The starting design is a 63-residue minibinder whose three helices sit against a largely helical face of a bacterial Stage 0 sporulation protein A homolog.

Target: MKILIVEDNKVNRILLKDLLHYHGYNTLEAKDGAEGIALAKEHLPDLILLDIQMPVMDGVTALKILKESDETKNIKVIAFTSFAMKGDQEKLFAAGADYYISKPVNTRELPKLVRQILHGQ

Starting design: PSRPERIEDAFEAARAELARILRANGVDPDEFFHILANGSYARYEPFAEEYVRIVRRYLRQVQ

The two are predicted to dock like this:
């Protein structure tokens, strides 16, 4: 199982990688939306973790590109954001997000959701 | 009960240890973790790097 992490913050990217590796997943890491899209197309990961709040490419823009491309549109996407309000969630789902987690990432919640998505548990 | 039993407990233990270090250095832990989550932590870089080291230490202790 291969998970693409799209996160511009180096420490957050390392912590997500460590969390997922200790749960038995392989990871790819992208530091911005453009790199994330390129890696998704090249490697066809089983799941994408996408930080919506990135400075270079708006995460909503990256999400739309992923969901509009035949190559990547079927890859499940978990969107990460600091905004937990209902309107923010609706915007993310309208853009094509399959799942949503608020930041800061809950280290108990994220592994459970990943397991559910990838293994049906 | 200092050894975490699960991976999630290791992250919680690491967060608590860093919070003690932050307070000892006059840094509000809530401010630090908010800044870390939002990616603008340049002035806290040494603490952010220490956090990774602490997390990895607790992860190695998982039973």
């Amino acid at each position: 199982m291969k998970i693409l992490i799209v996160e511009d913050n180096k420490v957050n990217r390392i912590l997500l990688k460590d969390l997922l590796h200790y749960h038995g997943y392989n990871t790819l890491e992208a530091k911005d939306g453009a790199e994330g899209i390129a890696l998704a197309k090249e490697h066809l990961p089983d799941l994408i973790l996408l930080d919506i709040q990135m400075p270079v490419m708006d995460g909503v823009t990256a999400l739309k590109i992923l969901k509009e491309s035949d190559e990547t549109k079927n890859i499940k996407v978990i969107a990460f954001t600091s905004f937990a309000m209902k309107g923010d969630q609706e915007k993310l789902f309208a853009a094509g997000a399959d799942y949503y987690i608020s930041k800061p990432v809950n280290t108990r919640e994220l592994p459970k959701l990943v397991r559910q998505i990838l293994h049906g548990q | 009960p200092s050894r975490p039993e699960r991976i999630e407990d290791a992250f919680e233990a690491a967060r608590a240890e860093l919070a003690r270090i932050l307070r000892a250095n006059g840094v509000d832990p809530d401010e630090f973790f908010h800044i870390l989550a939002n990616g603008s932590y340049a002035r806290y870089e040494p603490f952010a790097e220490e956090y990774v080291r602490i997390v990895r230490r607790y992860l190695r202790q998982v039973q």

Every structure and binding outcome here is computed, and none has been observed in an experiment.

The binder's third helix lays A48, Y51, V52 and V55 over a hydrophobic patch formed by target V11, I14 and L15. Its first helix touches target L19, Y22 and H23 and offers acidic side chains to target R108, while its second hydrogen-bonds to target N9, N12, S82 and K103. Each step makes changes to the binder and compares the result with the running best.

What's the call on I7→N, D9→E and E12→D: keep, cut or indifferent? Cut; predicted binding worsens. In the binder's first helix, I7 rests against target Y22 and H23, while D9 and E12 form salt bridges with target R108. The variant has no reliable pose. A polar residue at 7 or a shorter reach at 12 could be responsible, but the changes cannot be judged separately.

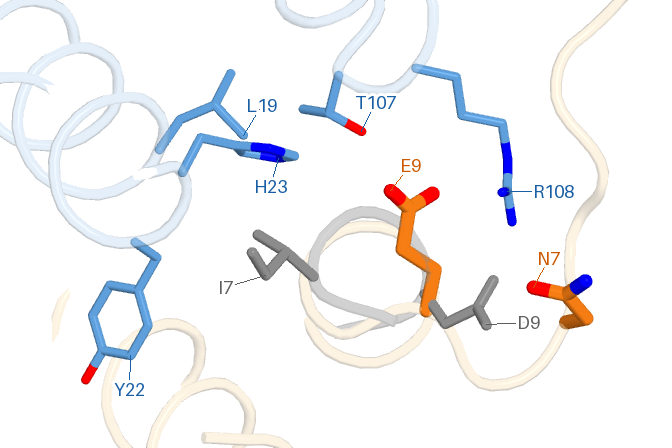
I7→N and D9→E are overlaid on the earlier pose near target Y22, H23 and R108, with old side chains gray, new ones orange and target residues blue. In every panel, a dashed line is a polar contact in that particular model; a bond that most other predictions lack is treated as absent in the text.

How does R56→Y affect recognition of the target? Predicted recognition suffers badly. Binder R56, in the third helix, pairs with target D18 despite the like charge of target K17 nearby. The variant cannot be placed with confidence, suggesting that the salt bridge is worth more than any relief from repulsion.

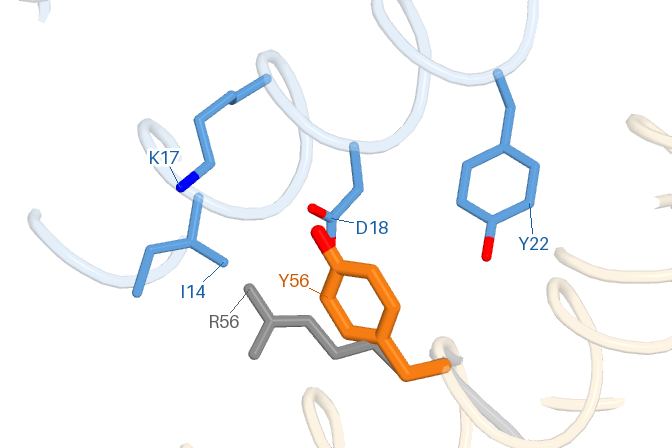
R56→Y is overlaid on the earlier pose beside target K17 and D18.

True or false: the L59→D variant and the running best bind about equally? False; the variant is predicted to bind far worse. Binder L59 leans on target Y22 from the end of the third helix. The new contacts are uncertain, but aspartate is probably a poor partner for that ring, and target D18 may repel it.

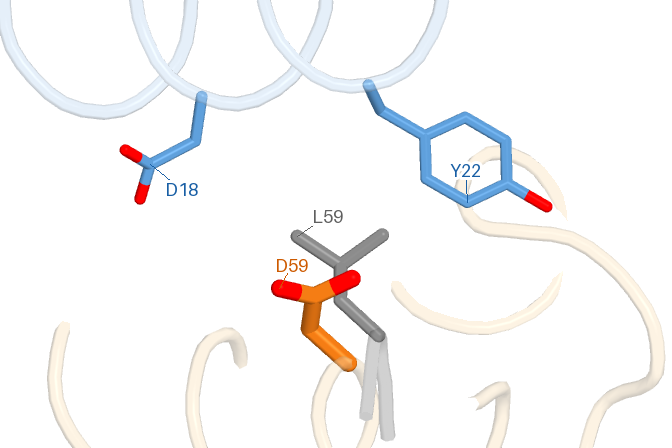
L59→D is shown with target D18 and Y22.

Keep, cut or indifferent on F11→L, Y41→F and V52→I? Cut; modelled binding falls sharply. Binder F11 touches target L15, L19 and T107, loop residue Y41 hydrogen-bonds to the backbone of target V11, and binder V52 sits on the hydrophobic patch. These mild-looking swaps remove a ring, delete a hydroxyl and add bulk. With no dependable pose, any of them could be the cause.

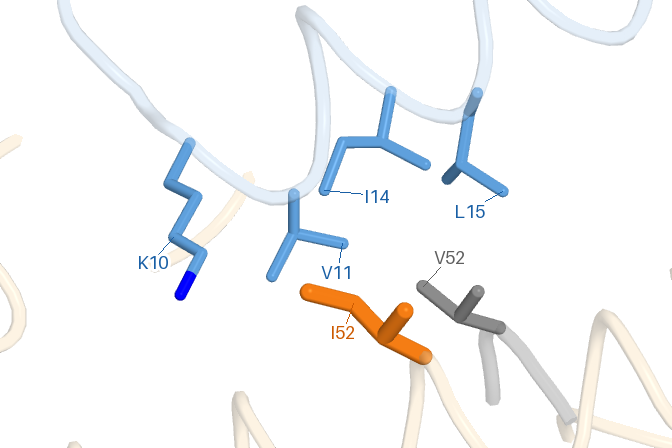
V52→I is shown among target V11, I14 and L15.

What do D9→L, F11→T and R56→H do to recognition? It is predicted to suffer greatly. The binder gives up charges that pair with target R108 and D18, along with the ring against target L15 and L19. No convincing pose emerges, plausibly because charge pairing and hydrophobic cover both shrink.

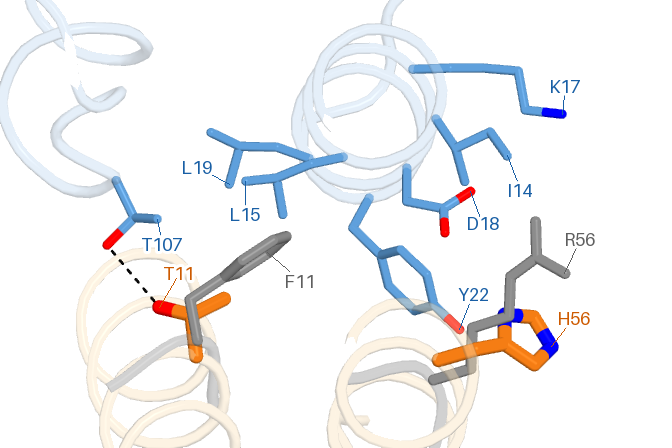
F11→T and R56→H appear with target L15, D18, L19 and T107.

The I35→L variant binds about as well as the running best: true or false? True, according to the prediction. Neither side chain at this second-helix position steadily touches the target. Elsewhere, binder F11 slips off target L15 and the binder's L36 backbone loses its hydrogen bond to target N9, apparently at little cost. The running best keeps I35.

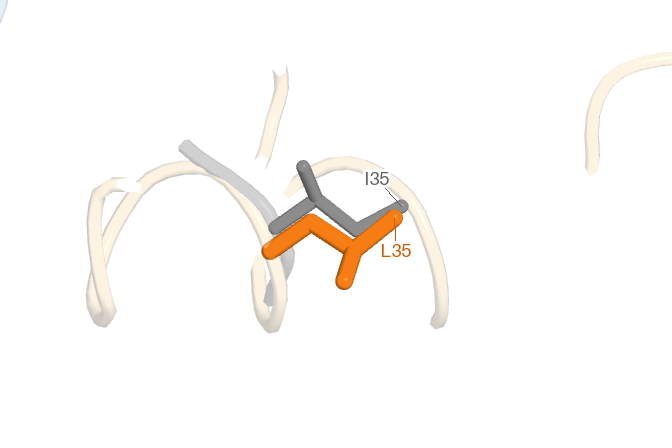
I35→L is shown with no target residue close enough to draw.

What's the verdict on Y51→I? Cut; predicted binding is far weaker. Binder Y51 lies against target L15 from the third helix. The variant's placement is unresolved, but a shorter, branched side chain may be unable to cover the surface that tyrosine does.

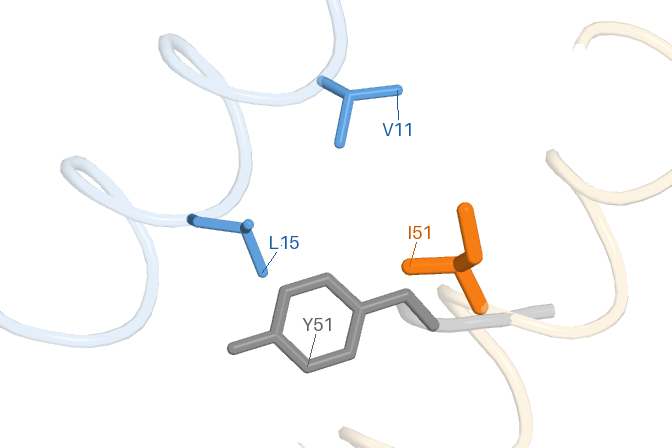
Y51→I is overlaid on the earlier pose near target V11 and L15.

How well does the binder recognise its target after R20→K, Y41→F and P46→E? Less well, in the computed comparison. Binder R20 and P46 have no steady target contacts, whereas Y41 touches target N9 and hydrogen-bonds to the backbone of target V11. The missing hydroxyl is a reasonable suspect, though the pose is uncertain and the other changes could affect the binder's helices.

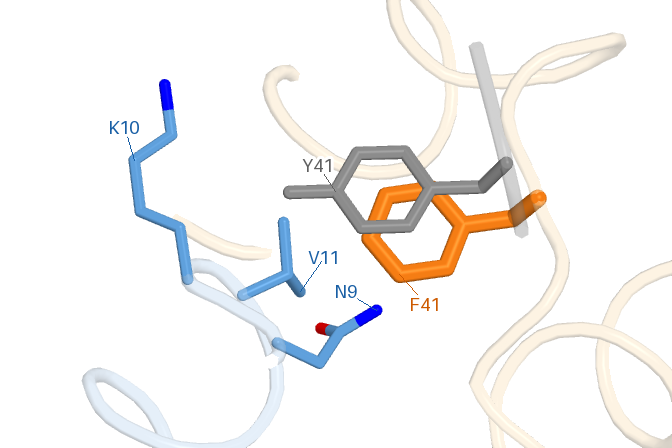
Y41→F appears beside target N9, K10 and V11.

Is it true that E12→N, Y51→F and R56→F leave binding about equal? No; the variant is expected to bind far worse. The original binder residues meet target R108, L15 and D18, respectively. The replacements cannot form those salt bridges to R108 and D18, and position 51 loses its hydroxyl. Lost charge pairing is a plausible explanation, with no trustworthy pose to check it against.

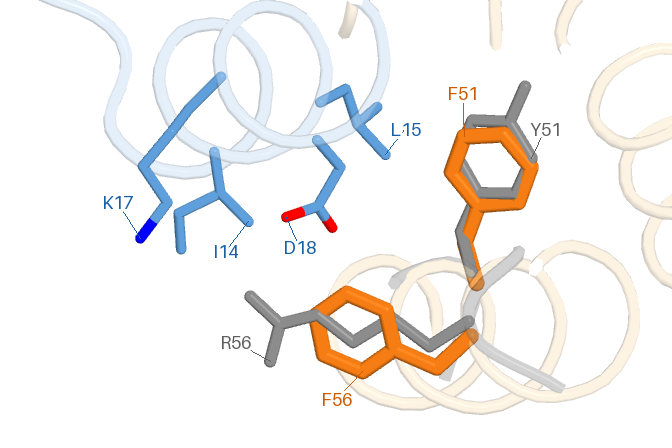
R56→F and Y51→F are overlaid on the earlier pose near target L15, K17 and D18.

And D9→E alone: keep, cut or indifferent? Keep; predicted binding improves greatly, making this the running best. Binder D9 forms a salt bridge with target R108, yet E9 has no steady target contact. Instead, binder E8 gains hydrogen bonds to target T107 and the backbone of target R108, and binder R3 gains one to the backbone of target Y22. Binder F11 loses touch with target L15.

Glutamate favors helices more than aspartate does, so it may help the first helix settle and present its other side chains. The result also suggests that the first step's trouble involves I7→N, E12→D or both.

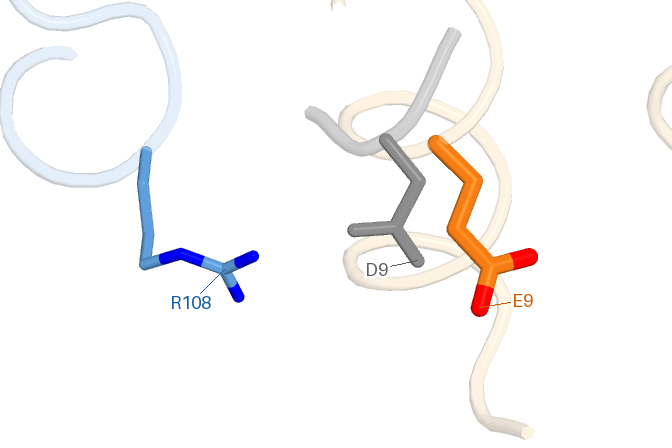
D9→E is shown with target R108.

Does A19→G alter recognition? Predicted recognition looks essentially the same. This first-helix position makes no lasting target contact as either residue. Glycine can loosen a helix, but no penalty is apparent here, and the running best retains alanine.

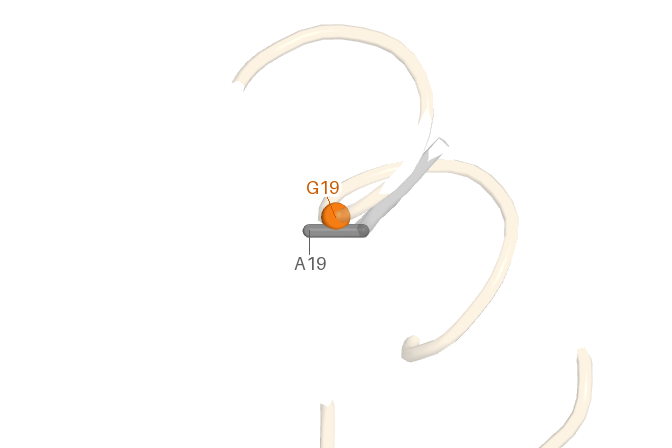
A19→G is shown without any target residue in drawing range.

True or false: R3→F, F11→Y and V55→I give about equal binding? False; modelled binding is far worse. Binder R3's hydrogen bond to the backbone of target Y22 gives way to a glancing touch from F3. Binder Y11 keeps its contacts with target L19 and T107 and adds hydrogen bonds to the backbones of target L15 and L19. Binder I55 still meets target L15, but binder V52 no longer does. The lost bond and disturbed packing may outweigh the new bonds, though no single change can be blamed.

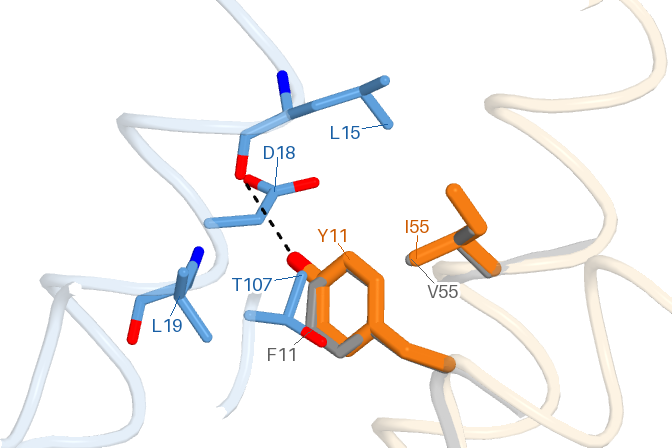
F11→Y and V55→I appear with target L15, L19 and T107.

What's the call on L36→N? Indifferent; predicted binding is flat, and L36 stays. In the second helix, binder L36 touches target V11 and hydrogen-bonds through its backbone to target N12, while N36 holds no steady contact. Binder Y41 also loses its contacts with target N9 and its bond to the backbone of target V11. Binder R15 gains a hydrogen bond to target T107, but the contacts do not fully explain why the losses cost so little.

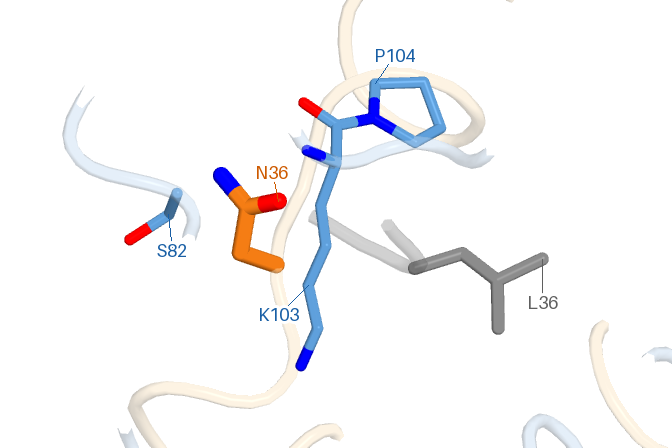
L36→N is shown near target S82, K103 and P104, with the old binder overlaid on the new pose.

What happens to recognition with E12→Y, L36→Q and V52→F? It drops steeply in the prediction, and the binder finds no reliable placement. Tyrosine cannot replace binder E12's salt bridge to target R108, and glutamine puts a polar group where leucine meets target V11. Phenylalanine may also overcrowd the spot that binder V52 fills among target V11, I14 and L15. Their separate effects are unknown.

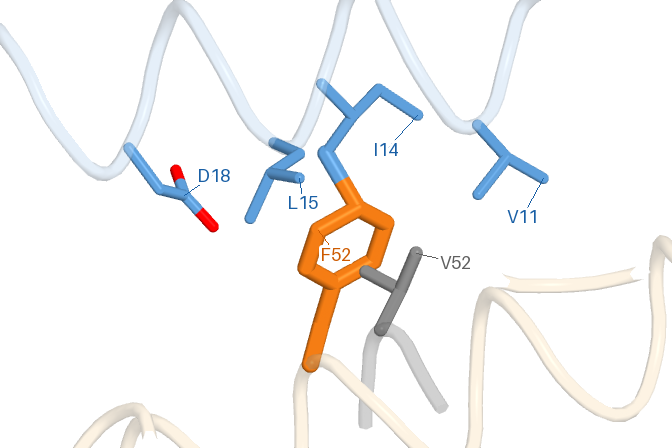
V52→F is shown with target V11, I14, L15 and D18.

A variant with E8→A, S40→A and R43→E binds about as well as the running best: true or false? False; it is predicted to bind better, and all three changes carry forward. Binder A8 still touches target R108 but gives up E8's hydrogen bonds and its contact with target T107. Meanwhile, binder E5 gains a salt bridge to R108. Binder loop positions 40 and 43 make no steady target contact before or after. Alanine may leave room for the new pairing, although the loop changes could help indirectly.

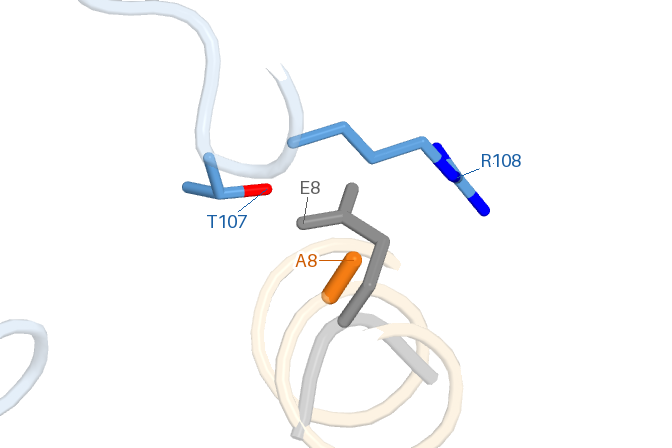
E8→A appears beside target T107 and R108.

Keep, cut or indifferent on R3→W, F11→K and Y41→S? Cut; computed binding worsens greatly. Binder R3 bonds to the backbone of target Y22, F11 covers target L19 and T107, and Y41 engages target N9 and V11. The new pose is uncertain, but a charge at a hydrophobic site and the loss of established hydrogen bonds could both hurt.

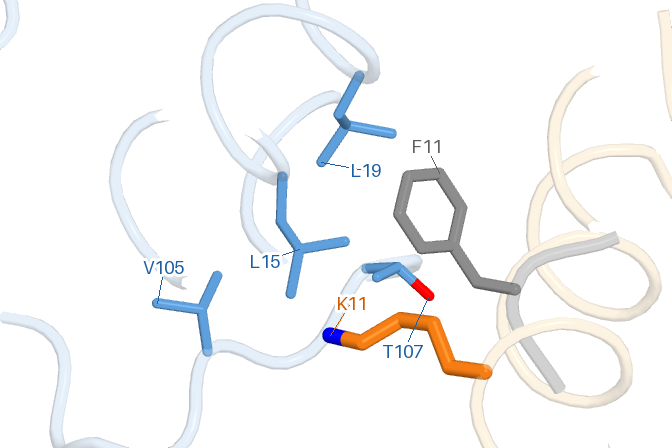
F11→K is shown among target L15, L19, V105 and T107.

The best design overall carries E8→A, D9→E, S40→A and R43→E. It has a confidently modelled interface and is predicted to bind far better than the start.

Final design: PSRPERIAEAFEAARAELARILRANGVDPDEFFHILANGAYAEYEPFAEEYVRIVRRYLRQVQ

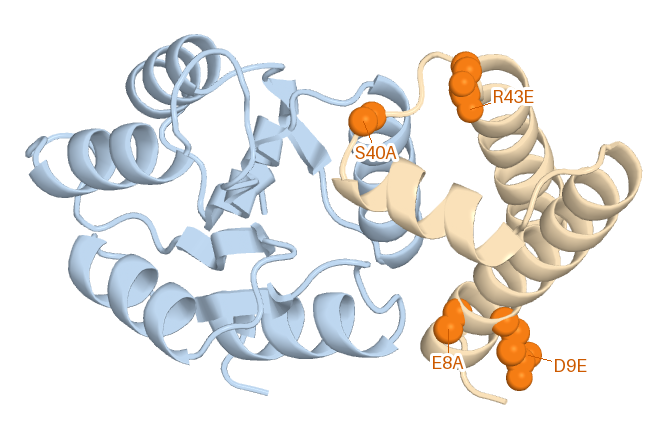
The final complex shows the target in pale blue and the binder in pale orange, with side chains that differ from the start as orange spheres.

The predictions favor a binder that covers this target's hydrophobic surface with closely fitting side chains: A48, Y51, V52 and V55 over target V11, I14 and L15, F11 against target L19 and T107, and I7 and L59 against target Y22. Around that core, they favor arginine at binder position 56 for target D18, glutamates at 5 and 12 for target R108, and hydrogen-bond donors at 3 and 41 for the target backbone. Glutamate is strongly preferred to aspartate at binder position 9, apparently for indirect reasons, while 19, 35 and 36 tolerate the single swaps tried.

The clearest things to avoid in the binder are tyrosine at 56, aspartate at 59 and isoleucine at 51, each predicted to be very costly on its own. Replacing F11, E12 or Y41, or enlarging V52, also looks risky, though that evidence comes only from combined changes.